Client: The site on this YbaB/EbfC family nucleoid-associated protein from Methylobacter mixes hydrophobic side chains with glutamates, glutamines and lysines. How can a nanobody cover the greasy parts while satisfying the polar ones?

The target is: MKGNFMLKPKSKKKMNPQELGKIYKRQLDQAKQEFEQLEFPCESEGGEVKVVLTGRREIKTLTLAPEIMQGEKDRAEGLIIAVINQALTTVRDANIQLTDAVAKKFNAQYG

The starting nanobody is: EVQLQESGGGLVQAGGSLRLSCAASGSPVSDYSMGWYRQAPGKQREVVAVILISGYTFYVDSVKGRFTISRDNAKNTVYLQMNSLKPEDTAVYYCNVKDGGSGGILEWGKGTLVTVSS

Modelled complex:
């Protein structure tokens, strides 16, 4: 079918479910390994707080402008939390897209 | 060493389209994860779209459904098709290439300016 509706399974091989599961996990693990090393920069409004997260959801760098270090503590803490949460959301959304793409490609190949 | 050259930027009205190209030399683009990032004035670079060695793609939420990253191995080029452009898409767009083993950025292009007028 060349349209945009339901496709028949296009499995090239008849494999049992356990074999298919191993292939799926390998494809997913390989994609996640590439993803985990990507870097996602993010910054607060005004640029006073900058963070770089990895695809592992680890903070690689955190940079604070001098003026935030001299300002109110509660404001600085709020900006830091906000930018980190924004970066975490960006990485989570990207990871969901990746997982969906792997599943979609796997189903097109074997399903 | 891989070398990158972006092209295709310019001035476009809101709602319009542009296609950016990132021509690579020195190594096949199929050997790398590649990405498009953008930097608006006074801001740090942010991810726009990535294509992995495995061929999977992902996008920042603000461009999903409007931008498409693709790779042409024969021309050794990565593209960013940008549709339904908005003034907030105005930025210098950079391509990069990442080492598949370490994940670190091996090279950035020099950038191409996209200006979207309202």
């Amino acid at each position: 079918m060349k349209g945009n509706f339901m496709l028949k399974p296009k499995s090239k091989k008849k494999m049992n479910p356990q074999e298919l599961g191993k292939i799926y996990k390998r494809q997913l693990d390989q994609a996640k390994q590439e993803f985990e090393q990507l870097e996602f920069p993010c910054e607060s409004e005004g640029g006073e707080v900058k963070v770089v997260l990895t695809g592992r959801r680890e903070i690689k760098t955190l940079t604070l402008a001098p003026e935030i270090m001299q300002g109110e503590k509660d404001r600085a803490e709020g900006l830091i939390i906000a930018v980190i949460n924004q970066a975490l959301t960006t990485v989570r959304d990207a990871n969901i897209q990746l997982t969906d793409a792997v599943a979609k490609k796997f189903n097109a190949q074997y399903g | 060493e891989v070398q990158l050259q972006e092209s295709g930027g310019g001035l476009v009205q809101a709602g319009g389209s542009l296609r950016l190209s990132c021509a690579a030399s020195g190594s096949p683009v199929s050997d790398y994860s590649m990405g498009w990032y953008r930097q608006a004035p006074g801001k740090q670079r942010e991810v726009v779209a990535v294509i992995l060695i495995s061929g999977y793609t992902f996008y920042v939420d603000s461009v999903k459904g409007r931008f498409t990253i693709s790779r042409d191995n024969a021309k050794n080029t990565v593209y960013l098709q940008m549709n339904s452009l908005k003034p907030e898409d105005t930025a210098v767009y950079y391509c990069n290439v990442k080492d598949g083993g370490s994940g670190g950025i091996l090279e950035w292009g020099k950038g191409t300016l996209v200006t979207v007028s309202s």

Consultant: It has to fit both helices and strands. The structures here are predicted, and every effect on binding is computed from them rather than measured. Numbering is sequential along each chain, with no antibody scheme. All substitutions are in the nanobody, and each mutant is compared with the parent sequence, the best design so far.

Client: Gly101 in CDR3 only grazes target Gln37. What about glycine 101 to glutamine?

Consultant: Predicted binding is essentially unchanged, so the parent sequence stays. The glutamine also just grazes Gln37, and the nanobody's Ser33 loses its hydrogen bond to target Glu34.

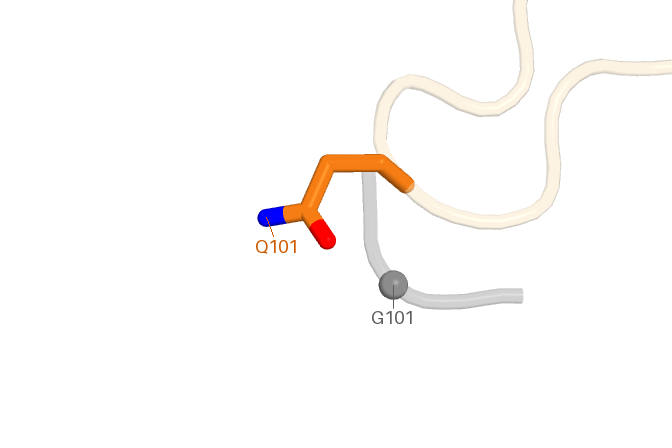
Glycine 101 to glutamine, with the old side chain gray and the new one orange; target residues, blue in these close-ups, are too distant to be drawn here. Only one of the repeated predictions is pictured each time, with dashes for its possible hydrogen bonds; a bond that most other predictions lack is treated as absent in the text.

Client: The backbone of Tyr59 in CDR2 hydrogen-bonds to target Gln97. And tyrosine 59 to phenylalanine?

Consultant: The calculation has no real preference, and tyrosine stays. The backbone bond survives, so the hydroxyl seems dispensable.

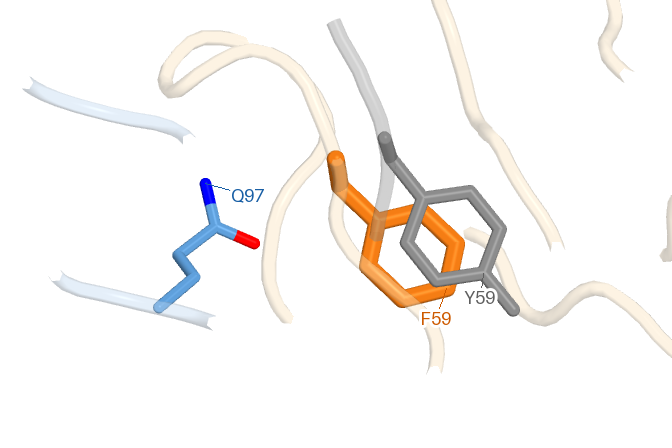
Tyrosine 59 to phenylalanine, beside target Gln97.

Client: Tyr56 in CDR2 rests against target Ala31, Leu98, Ala101, Val102 and Lys105, while Ser102 in CDR3 brushes target Gln37. What of tyrosine 56 to glutamine with serine 102 to glutamine?

Consultant: That mutant is predicted to weaken binding greatly, and no reliable complex emerges. A polar amide probably covers that largely hydrophobic helical patch poorly, though either substitution could contribute.

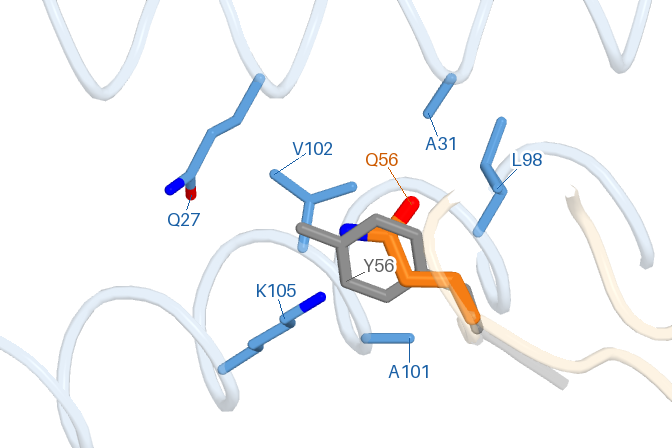
Tyrosine 56 to glutamine, with target Ala31, Leu98, Ala101, Val102 and Lys105.

Client: From those same contacts, how about tyrosine 56 to aspartate with serine 102 to glycine?

Consultant: It is strongly disfavored by the calculation, again without a dependable placement. Burying a carboxylate among hydrocarbons would be costly, but the glycine's share is unknown.

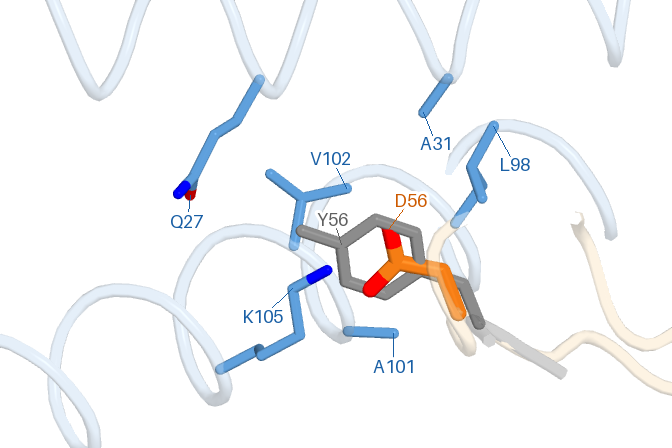
Tyrosine 56 to aspartate, facing target Ala31, Leu98, Ala101, Val102 and Lys105.

Client: And tyrosine 56 to leucine alone, on that same patch?

Consultant: This is expected to reduce affinity. Leucine reaches only target Ala101. Hydrophobic character is apparently not enough, and the broad ring seems necessary to span both helices.

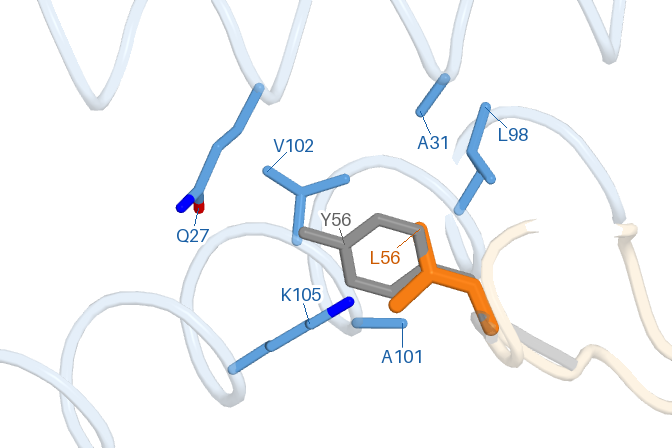
Tyrosine 56 to leucine, among target Ala31, Leu98, Ala101, Val102 and Lys105.

Client: Ile53 in CDR2 leans on target Glu34 and hydrogen-bonds to it through the backbone. What if isoleucine 53 to threonine accompanies tyrosine 56 to aspartate?

Consultant: The pair is computed to be unfavorable. Thr53 adds a hydrogen bond to Glu34, and Asp56 forms a salt bridge with target Lys105. However, the ring's packing disappears, as do the bonds from the nanobody's Ser54 to Glu34. The new polar contacts probably cannot repay those losses.

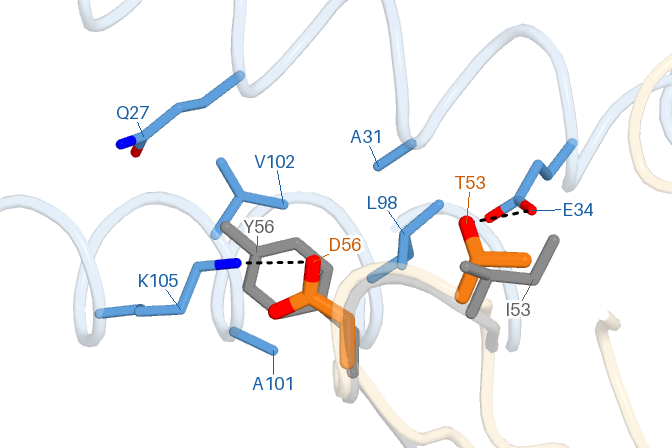
Tyrosine 56 to aspartate and isoleucine 53 to threonine, with target Glu34, Leu98, Val102 and Lys105.

Client: Phe58 in CDR2 nestles among target Phe35, Leu38, Phe40, Ala94 and Gln97. What about phenylalanine 58 to tyrosine, plus serine 102 to arginine at the spot that brushes Gln37?

Consultant: The mutant is predicted to weaken binding. Tyr58 keeps only Ala94 and Gln97, suggesting that its hydroxyl suits the hydrophobic pocket poorly. Arg102 also approaches the like charge of target Arg56, so both may be responsible.

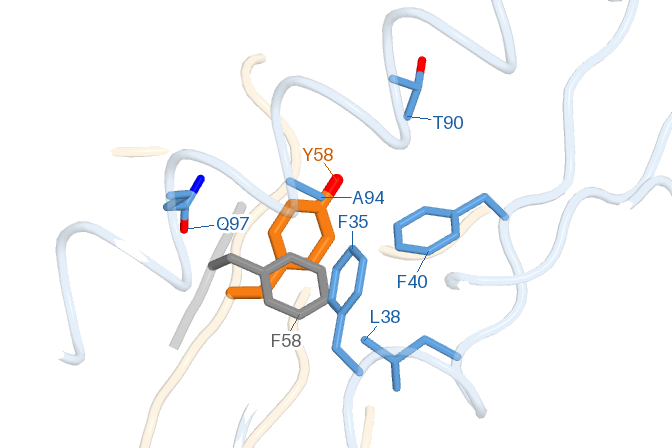
Phenylalanine 58 to tyrosine, with target Phe35, Leu38, Phe40, Ala94 and Gln97.

Client: Gly100 in CDR3 has only a glancing contact with target Gln37. What does glycine 100 to tyrosine do?

Consultant: Expected affinity stays about level, and glycine is kept. The ring lies against target Glu34 while the nanobody's Ser33 loses its bond to that residue, perhaps an even trade.

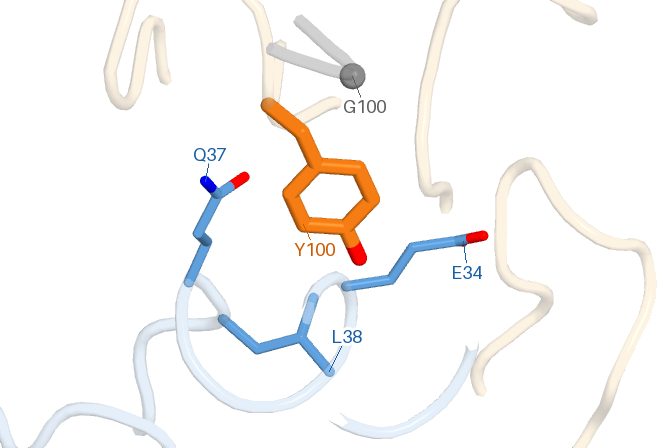
Glycine 100 to tyrosine, near target Glu34, Gln37 and Leu38.

Client: In CDR3, Lys98 lies against target Leu38, and Ile105 has no lasting contact. How about lysine 98 to methionine with isoleucine 105 to asparagine?

Consultant: Together they are predicted to strengthen binding greatly, and this mutant becomes the parent sequence. Met98 packs against target Phe40 and makes a backbone-to-backbone hydrogen bond with target Glu39, which Asn105 only skims. The nanobody's Gly100 pairs its backbone with that of target Gln37, its Leu52 reaches target Leu98, and its Trp108 meets target Pro41, although Ser33 lets go of Glu34.

An uncharged, flexible side chain may let CDR3 settle along the target's strand, but neither substitution can be credited alone.

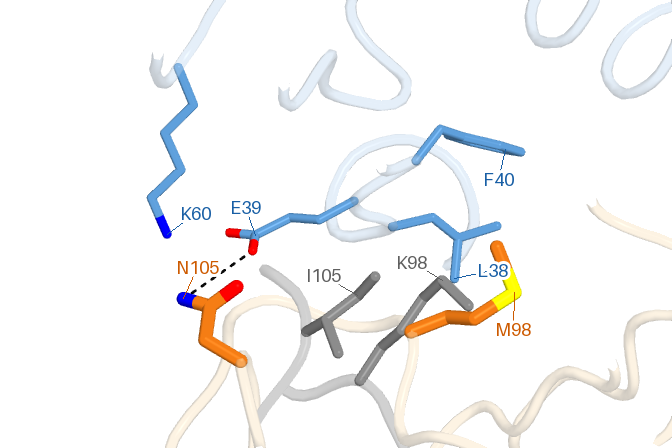
Lysine 98 to methionine and isoleucine 105 to asparagine, with the old binder overlaid on the new pose, beside target Leu38, Glu39, Phe40 and Lys60.

Client: In CDR2, Leu52 now contacts target Glu34, Leu38 and Leu98, and Ser54 bonds to Glu34 through both backbone and hydroxyl. What of leucine 52 to tyrosine with serine 54 to valine?

Consultant: Affinity is expected to be sharply reduced, and the complex cannot be modelled with confidence. Tyrosine may crowd the leucine's space, and valine has no hydroxyl to offer the carboxylate.

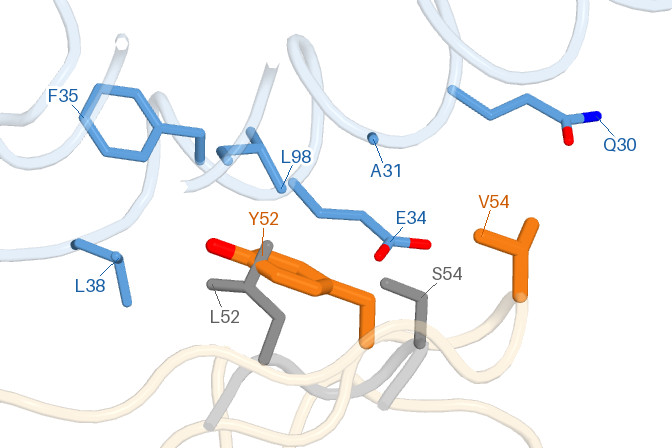
Leucine 52 to tyrosine and serine 54 to valine, with target Glu34, Phe35, Leu38 and Leu98.

Client: Thr57 in CDR2 lightly meets target Ala101, and Tyr59 has its backbone bond to Gln97. And threonine 57 to arginine with tyrosine 59 to leucine?

Consultant: The calculation disfavors it. Arg57 gains nothing, and Leu59 loses the backbone bond, although the nanobody's Lys64 picks up a hydrogen bond to Gln97. Since phenylalanine was tolerated earlier, a ring at 59 may help position the backbone, but the arginine could also matter.

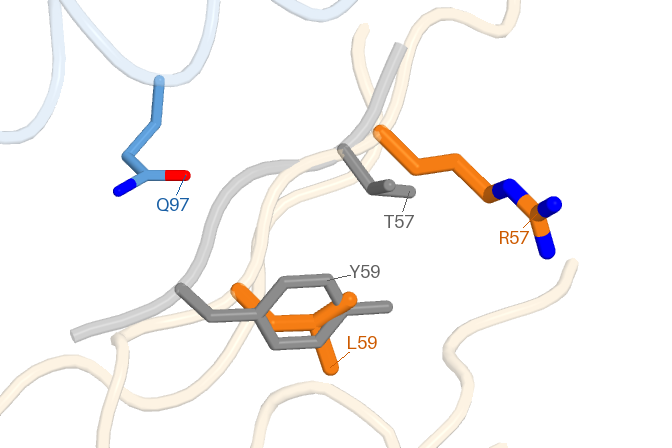
Tyrosine 59 to leucine and threonine 57 to arginine, near target Gln97.

Client: With Ser54 holding target Glu34 and Asn105 skimming target Glu39, what about serine 54 to glycine and asparagine 105 to threonine?

Consultant: That is computed to be highly unfavorable. Gly54 abandons Glu34 for a backbone bond to target Lys105, while Thr105 still skims Glu39. The nanobody's Gly104 gains a backbone bond to Glu39, but Met98 loses Glu39 and Phe40, and Leu52 loses target Leu98. The disturbance seems to spread across both loops.

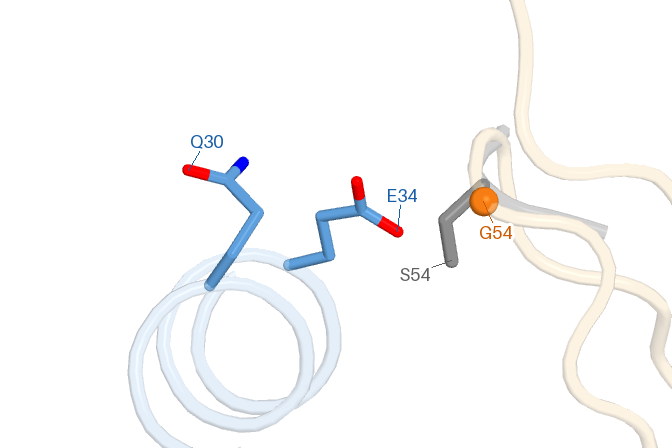
Serine 54 to glycine, beside target Gln30 and Glu34.

Client: At the same two contacts, what about serine 54 to asparagine and asparagine 105 to serine?

Consultant: Binding is predicted to weaken greatly. Asn54 keeps a side-chain bond to Glu34 but not the backbone one, and Ser105 makes no lasting contact. The nanobody's Ser33 and Ile53 regain contact with Glu34, and Met98 touches target Leu38, yet Leu52 leaves target Leu98 and framework Gln44 loses a hydrogen bond to target Gln86. Hydrogen-bonding ability alone may not replace serine's compact fit.

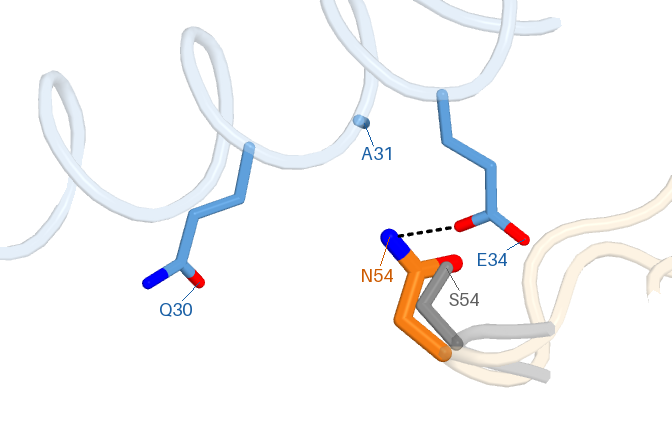
Serine 54 to asparagine, with target Gln30, Ala31 and Glu34.

Client: And serine 54 to histidine with asparagine 105 to lysine, again starting from Glu34 and Glu39?

Consultant: This mutant is expected to reduce affinity. His54 hydrogen-bonds to target Gln30 and Glu34, Lys105 finds no steady partner, and framework Val47 meets target Thr90. Once more, the backbone bond at 54 is gone and Leu52 loses target Leu98. That recurring pattern suggests serine helps seat CDR2, though it is never changed alone.

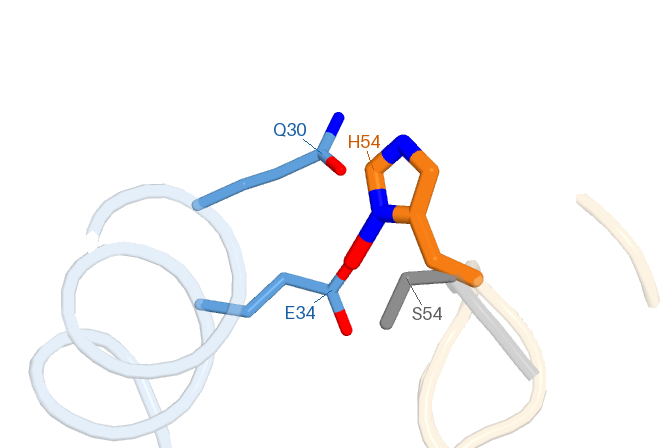
Serine 54 to histidine, next to target Gln30 and Glu34.

Client: Gly100 now pairs with the backbone of target Gln37, and Asn105 skims Glu39. What of glycine 100 to serine with asparagine 105 to glutamate?

Consultant: The calculation rates it about equal, so the parent sequence stays. Ser100 preserves the pairing and touches Glu39, while Glu105 has no stable contact. Asparagine therefore looks replaceable, which points toward position 54 as the likelier trouble in the preceding mutants.

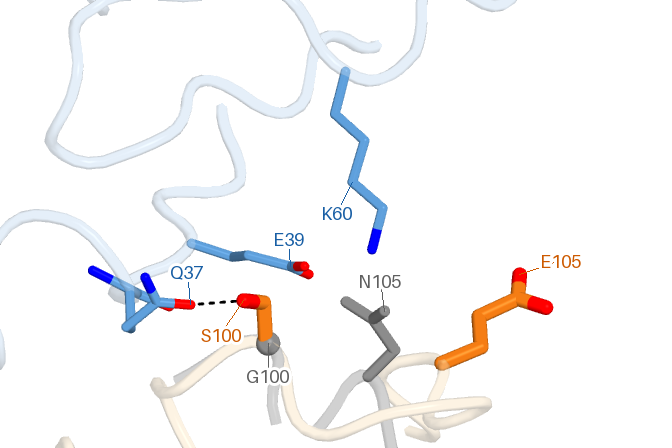
Glycine 100 to serine and asparagine 105 to glutamate, with target Gln37, Glu39 and Lys60.

Client: Asp99 in CDR3 sits loosely by target Gln37, Leu38 and Glu39. What about aspartate 99 to threonine?

Consultant: It is favored by the calculation and is carried forward. Thr99 itself only brushes Gln37 and Glu39. The nanobody's Gly101 gains a backbone bond to Glu39 and its Lys64 bonds to target Gln97, while Phe58 leaves target Leu38 and Tyr59 loses its bond to Gln97. Removing a negative charge beside Glu39 plausibly lets the loop approach more comfortably.

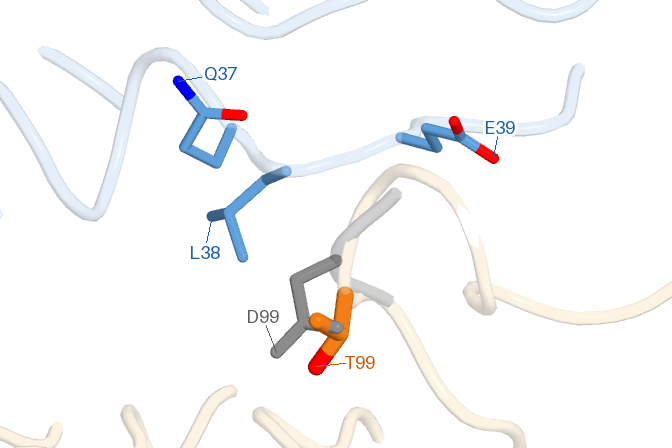
Aspartate 99 to threonine, beside target Gln37, Leu38 and Glu39.

Client: Which design comes out best overall?

Consultant: The one combining lysine 98 to methionine, aspartate 99 to threonine and isoleucine 105 to asparagine. Its interface is confidently modelled, and it is predicted to bind far more strongly than the start.

Its sequence is: EVQLQESGGGLVQAGGSLRLSCAASGSPVSDYSMGWYRQAPGKQREVVAVILISGYTFYVDSVKGRFTISRDNAKNTVYLQMNSLKPEDTAVYYCNVMTGGSGGNLEWGKGTLVTVSS

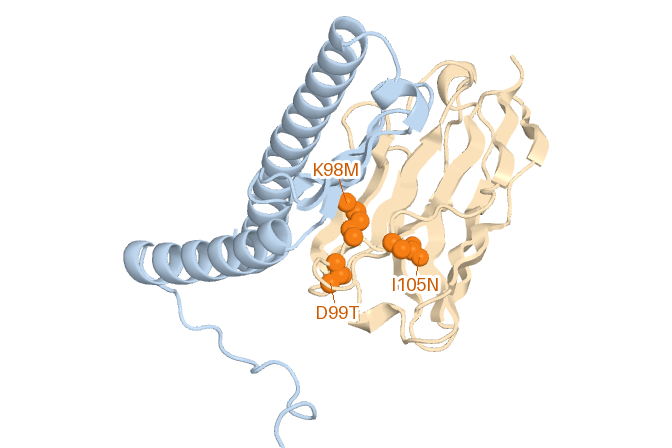
The whole final complex, with the target pale blue, the binder pale orange and the side chains that differ from the start as orange spheres.

Client: So what does this target want from a binder?

Consultant: Against the helices, the predictions favor a broad aromatic ring at nanobody position 56, phenylalanine at 58 and leucine at 52, covering the hydrophobic surface around target Phe35, Leu38, Leu98 and Val102. They favor a small serine at 54, bonding to target Glu34 through both backbone and hydroxyl. Along the strand, they favor uncharged residues at nanobody positions 98 and 99, with methionine against target Phe40 and the CDR3 backbone bonding to target Gln37 and Glu39. Framework Tyr37 and Trp108 cover target Pro41, while Arg45 and Lys64 form salt bridges with target Glu43 and Asp100.

The clearest thing to avoid is a smaller or polar side chain at nanobody position 56. Paired substitutions also argue against replacing Ser54, enlarging Leu52, adding a hydroxyl at 58 or placing arginine near target Arg56. Extra contacts at the rim bring no predicted gain when they cost that central packing.